# Shaping a minibinder against 4-carboxymuconolactone decarboxylase

Our target was 4-carboxymuconolactone decarboxylase from Hyphomicrobiales, possibly just one domain of it. The site was a largely helical surface mixing aromatic and charged side chains, and the binder was a 90-residue miniprotein. Every structure and outcome here was computed, so binding was predicted and never measured.

Target sequence: MRRLIGENNYRERSEHVRSFGAELQEVAEQFVFEEVWMREGLDWRSRSLLCLGALTARGMWRPLRLHLHGAFNNGLTETEIREAIIHLAVYCGFPNASEANHVVEQVLAERRRPEPDAKE

Starting binder: MSRRRRRRRRRRRFRRRVRNLSPEDREILRYIRRLLRKYGFSEEDLVYVYNEYFGEDDDDSISDEVFLFELKMAVYKYIQEQRRRRRRRR

Structure prediction before any mutation:
Amino acid sequence: MRRLIGENNYRERSEHVRSFGAELQEVAEQFVFEEVWMREGLDWRSRSLLCLGALTARGMWRPLRLHLHGAFNNGLTETEIREAIIHLAVYCGFPNASEANHVVEQVLAERRRPEPDAKE
Amino acid sequence: MSRRRRRRRRRRRFRRRVRNLSPEDREILRYIRRLLRKYGFSEEDLVYVYNEYFGEDDDDSISDEVFLFELKMAVYKYIQEQRRRRRRRR
Repeated sequence: MRRLIGENNYRERSEHVRSFGAELQEVAEQFVFEEVWMREGLDWRSRSLLCLGALTARGMWRPLRLHLHGAFNNGLTETEIREAIIHLAVYCGFPNASEANHVVEQVLAERRRPEPDAKE
Repeated sequence: MSRRRRRRRRRRRFRRRVRNLSPEDREILRYIRRLLRKYGFSEEDLVYVYNEYFGEDDDDSISDEVFLFELKMAVYKYIQEQRRRRRRRR
């Protein structure tokens, strides 16, 4: 885009204009938090499992990666995630479950950082 | 260490972590700040949540994308917990 318009006009628009999707993102995030995750009828562990299932079934691997981090933070264990993906293979198909396993491997690697005092 | 020095150190640590975010990631941080203000919280609450959730040893080991997602979810939980405490006290 920058190469298609004048540098001065492009720069002024970029510096003062938010991303195209910013307003939709704000609306979606407010609804997700205020109307869904704040509800007390289902715990966050269970909500995370639903997210993992839906995202695996739809093949949305980038959001799945993020929600796997969230699932661990909400108290799901590696064993529980493994069992969840095995379960999902029955309903989402083995190719989607296999790809979800690859995403789990990536997330586990991201979470296995060096010890704080072991930097060398 | 005094409580004031600890707060200054924690603020500097947070500022360092978010200093070089991409434009896309800065939008997420902007949203998090706006959400906190909407519920009556401040930048100090954000710094508090950052330091409580990530600890002093977590800063550079994870990507900005994962960091901001986890920070966002931690802020959601913080707001939810603070609002629940306020309702129970009435």

The binder's second and fourth helices made most of the initial contacts. Each step mutated the best design so far, the incumbent, and was compared with it.

## 1. Y76A

Variant Y76A showed a predicted gain in affinity and became the incumbent. In the binder's fourth helix, tyrosine had hydrogen-bonded to target E29 and rested against F33 and W44. Alanine gave up the bond, kept those aromatic neighbours and added target M38, which binder Y39 and Q80 now reached too. The smaller side chain probably let the helix settle closer.

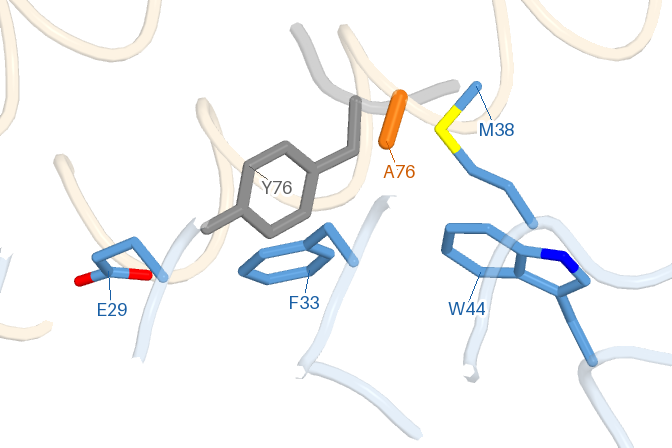
Y76A beside target E29, F33, M38 and W44, with the old side chain gray, the new one orange and target residues blue. Here and below, any dashes link polar atoms that lie close in one sampled model; the text goes by what most predictions agree on, which may be fewer bonds.

## 2. E70I

With E70I, the modelled association improved, and the mutation was kept. This fourth-helix glutamate had formed hydrogen bonds to target H69 and N73 and a salt bridge to R111. Isoleucine simply leaned on H69, while binder Y53 packed against target N73. Perhaps those polar bonds had not repaid the cost of stripping water from a carboxylate.

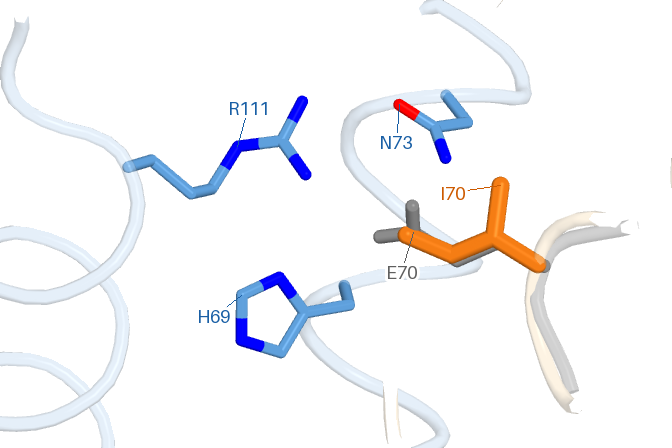
E70I with target H69, N73 and R111.

## 3. S61N

As for S61N, the binder was predicted to bind about as well as before, so the incumbent stayed. The loop serine had grazed target R113, and asparagine merely brushed E110 and P114. One marginal contact had apparently replaced another.

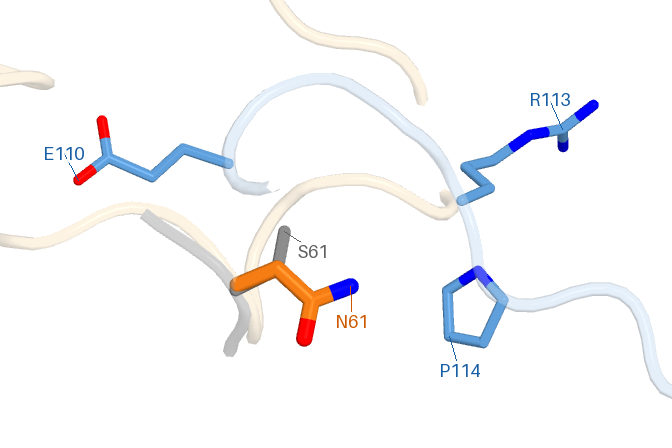
S61N near target E110, R113 and P114.

## 4. R30A/S61A/E65A/F69Y

With R30A/S61A/E65A/F69Y, the binder held the target far less firmly in the model, and the set was dropped. R30A removed a like-charge encounter with target R18, and position 61 stayed peripheral. In the fourth helix, E65A erased salt bridges to target R62 and R65, while Y69 kept its packing on target L66 and H67 and hydrogen-bonded to the latter. The lost bridges were a plausible cause, though they were not tested alone.

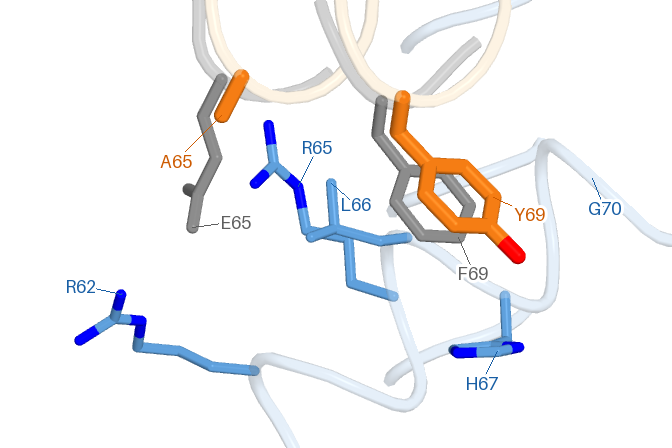
F69Y and E65A with target R62, R65, L66, H67 and G70.

## 5. K77R

The computed verdict on K77R was essentially unchanged binding, and it was not adopted here. Like lysine, arginine lay against target W44 from the fourth helix. It added hydrogen bonds to target N74 and the backbone of N73, which may have been little better than bonds to water.

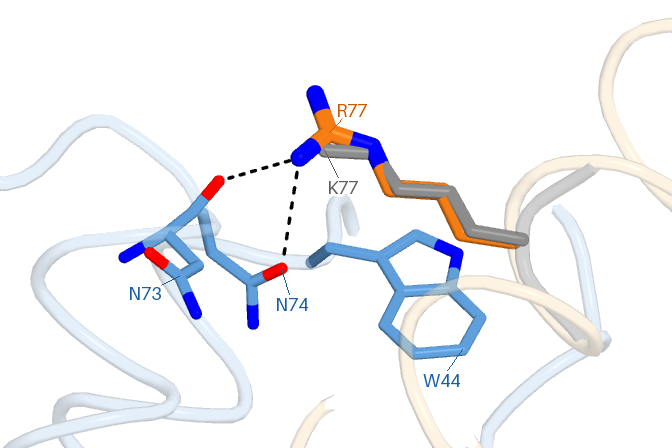
K77R with target W44, N73 and N74.

## 6. F69M

Variant F69M brought a predicted loss in affinity and was set aside. Methionine still touched target L66 and H67, and binder M73 gained contact with target G70. With the same partners retained, the likely difference was shape: a flat, rigid ring may have filled this spot better than a flexible chain.

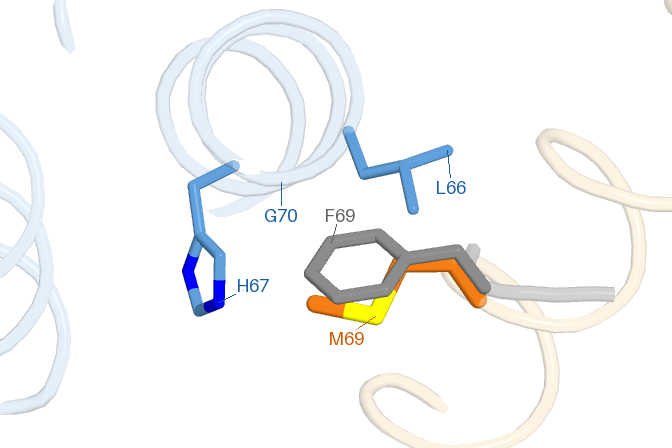
F69M with target L66, H67 and G70.

## 7. D58N

With D58N, the modelled association seemed to hold, and the incumbent remained. Neither side chain at this binder loop position made lasting contact with the target, so the charge apparently mattered little.

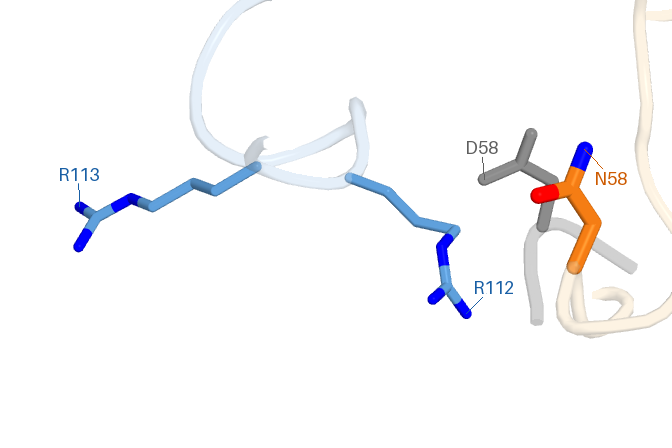
D58N with target R112 and R113.

## 8. Y31N/D58E/V66Y/F69M

As for Y31N/D58E/V66Y/F69M, predicted binding ended up far worse, and the variant was discarded. The model could not place it reliably, leaving only the old contacts to read. Binder Y31 had engaged target E29 and Q30, V66 had rested on target H69, and D58 had been free. Shrinking Y31 or crowding position 66 could have compounded the cost already seen for F69M.

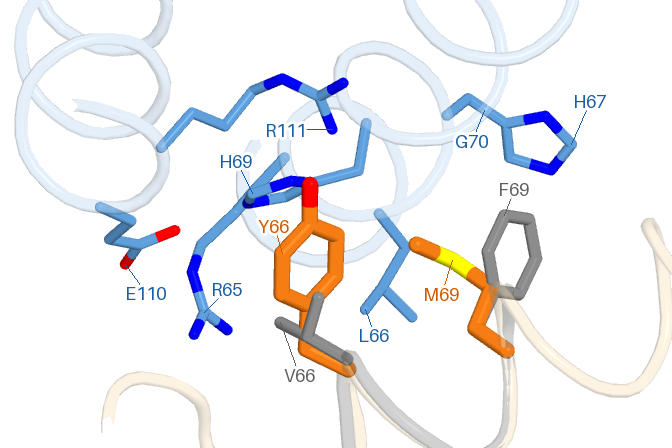
V66Y and F69M, overlaid on the incumbent's pose, near target R65, L66, H67 and H69.

## 9. E27Q/S61Y/K77I/R84N

With E27Q/S61Y/K77I/R84N, the predicted grip was much weaker, and nothing was retained. In the second helix, E27 had touched target R18 and A22 and hydrogen-bonded to S19, whereas glutamine only skimmed E26. Binder Y61 reached target P114, I77 stayed on W44, and position 84 remained marginal. Elsewhere, binder A76 left target F33, and Q80 lost its bond to the target's R39 backbone. The helices may have shifted, but no single mutation could be blamed.

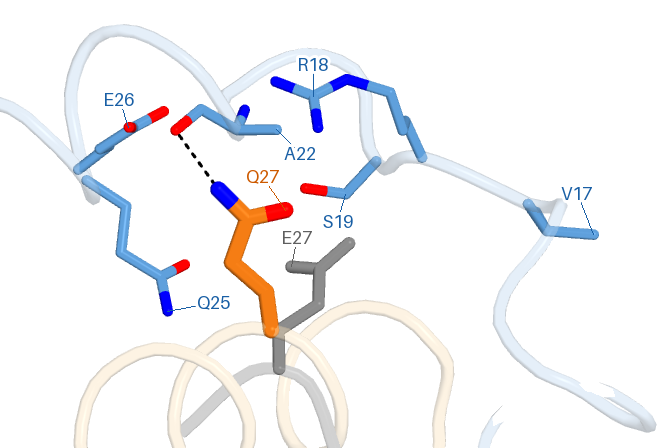
E27Q with target R18, S19, A22 and E26.

## 10. E65D/V66E/M73W/I79K

The computed verdict on E65D/V66E/M73W/I79K was sharply reduced binding, so the incumbent stood. No trustworthy arrangement of the complex emerged. All these mutations lay in the fourth helix. They shortened the acid that reached target R62 and R65, put charges against H69 and M38, and enlarged the methionine nestled among target F33, W37 and W44. Any of them might have spoiled the fit.

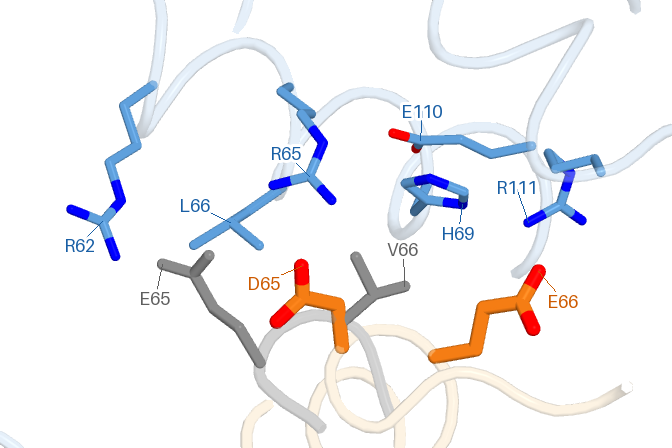
E65D and V66E, overlaid on the incumbent's pose, near target R62, R65, L66 and H69.

## 11. Y53E/D57I/A74G/K77R

Variant Y53E/D57I/A74G/K77R gave a predicted gain in affinity and became the incumbent. In the third helix, E53 replaced tyrosine's packing on target N73 with hydrogen bonds. In the following loop, I57 traded a salt bridge to target R113 for packing on R111, while binder D58, S61 and I62 engaged target P114 or E110. Binder G74 made no steady contact, and R77 bonded to target N74. Because K77R alone had been neutral, the reseated loop was an attractive explanation, but the credit belonged to the set.

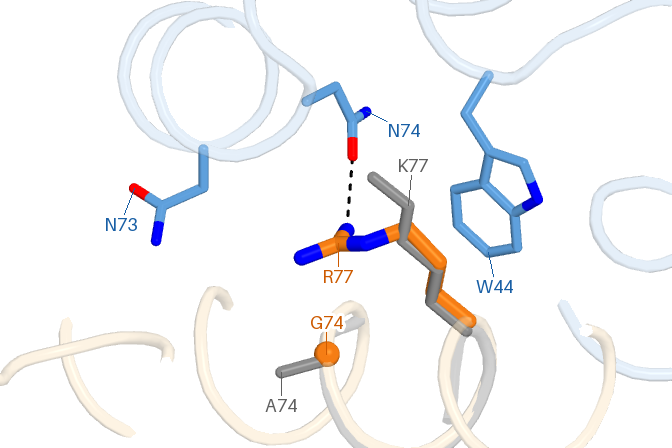
K77R and A74G with target W44, N73 and N74.

## 12. E27W/Y39D/S61E/F69L

With E27W/Y39D/S61E/F69L, the modelled association deteriorated badly, and the variant was dropped. Binder W27 found target E26 and E29, but D39 lost the hydrogen bond to target E34, and E61 lost hold of E110. Both mutations put an acid where the partner had been acidic. Binder L69 kept target L66 but no longer reached H67. These losses may have added up.

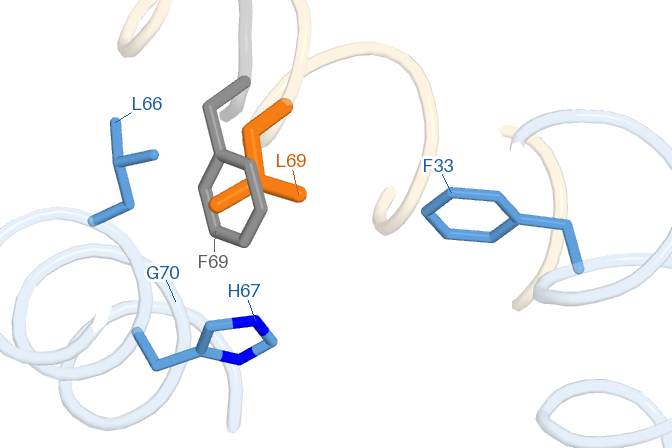
F69L with target F33, L66, H67 and G70.

## 13. F41L

As for F41L, expected binding stayed about the same, as did the incumbent. Neither residue in this binder loop steadily touched the target. The salt bridge from binder R34 to target E26 disappeared, suggesting that it was dispensable.

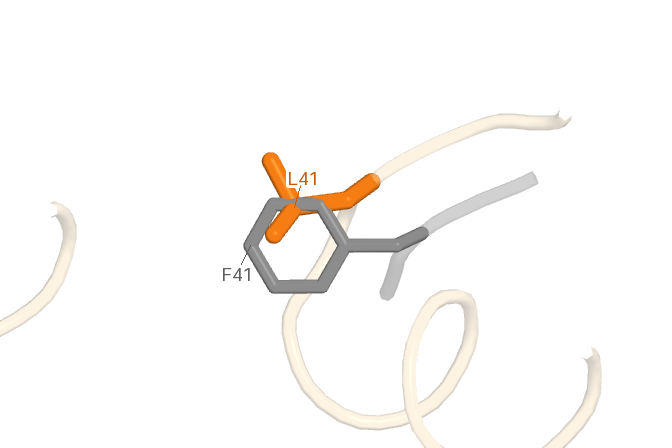
F41L, with no target residue near enough to draw.

## 14. E24Y/I28H/E56N/R77Y

With E24Y/I28H/E56N/R77Y, the modelled binder held the target about as firmly, and the set was not kept. In the second helix, Y24 packed against target S19, and H28 reached Q25 and hydrogen-bonded to E29. Meanwhile, binder N56 gave up the salt bridge to target R113, and Y77 kept W44 but lost N74. Gains and losses may have cancelled, or all been minor.

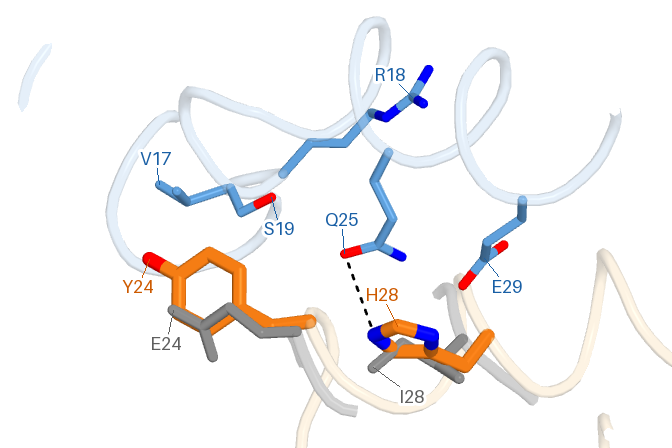
E24Y and I28H with target R18, S19, Q25 and E29.

## 15. E24Y/E53Y/E65N/R87V

The computed verdict on E24Y/E53Y/E65N/R87V was reduced binding, and the incumbent was retained. Binder Y24 bonded to target Q25, but Y53 reverted to packing on N73. Binder N65 lost the salt bridges to target R62 and R65, and V87 lost the one to E40. Neutral side chains could not supply that charge pairing, which probably contributed.

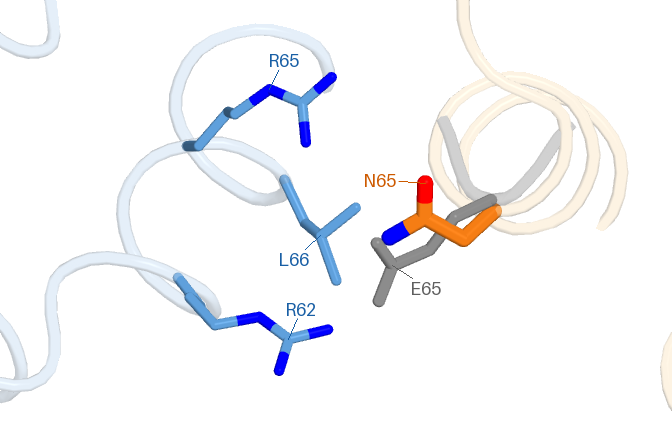
E65N with target R62, R65 and L66.

## 16. I28L/E53N/Q80M/R84Y

Variant I28L/E53N/Q80M/R84Y showed a predicted loss in affinity and was not kept. Binder L28 touched target E29, and N53 preserved the bonds to N73. In the fourth helix, M80 kept glutamine's packing but lost its hydrogen bonds to target W44 and the backbone of M38 and R39, while Y84 abandoned the salt bridge to E40. Those polar anchors were the likeliest explanation, though neither was isolated.

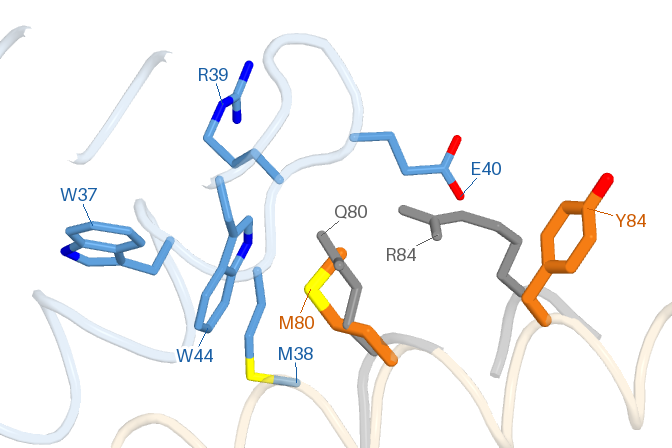
Q80M and R84Y with target W37, M38, R39, E40 and W44.

## What this target wanted

The best design came from step 11 and carried Y53E/D57I/E70I/A74G/Y76A/K77R. It was predicted to bind far better than the start, with a confidently modelled interface.

Final binder: MSRRRRRRRRRRRFRRRVRNLSPEDREILRYIRRLLRKYGFSEEDLVYVYNEEFGEIDDDSISDEVFLFILKMGVARYIQEQRRRRRRRR

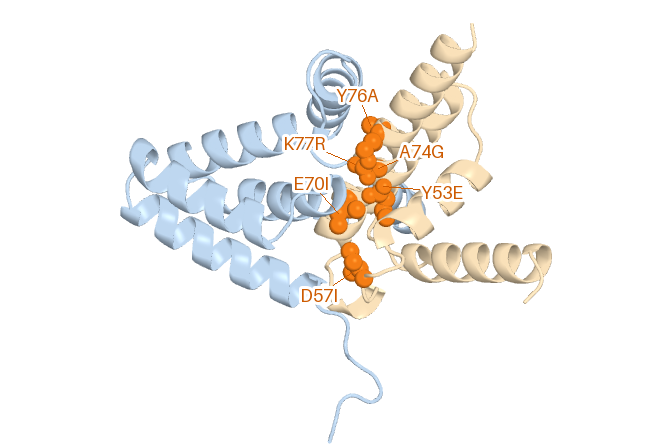
The final complex, with the target pale blue, the binder pale orange and side chains differing from the start as orange spheres.

The predictions favored a snug fourth helix. Single mutations gave the clearest evidence: a small alanine at binder position 76 against target F33, M38 and W44, nonpolar isoleucine at 70 against H69, and phenylalanine over methionine at 69 against L66 and H67. Binder V66, M73 and I79 completed that nonpolar face.

Around it, with less certainty because mutations came together, the predictions favored matched polar partners: binder E65 for target R62 and R65, Q80 for the backbone near M38, and arginines at 84 and 87 for E40. The best design also had binder E53 bonded to target N73, its adjoining loop along target residues 110 to 114, and second-helix Y31 and Y39 against target E29 and E34.

The predictions argued against bulk at binder position 76, an acid at 70 and, more tentatively, charges on the nonpolar face or the removal of polar anchors. Binder positions 41, 58 and 77 tolerated the single mutations tried, and extra hydrogen bonds alone did not guarantee better predicted binding.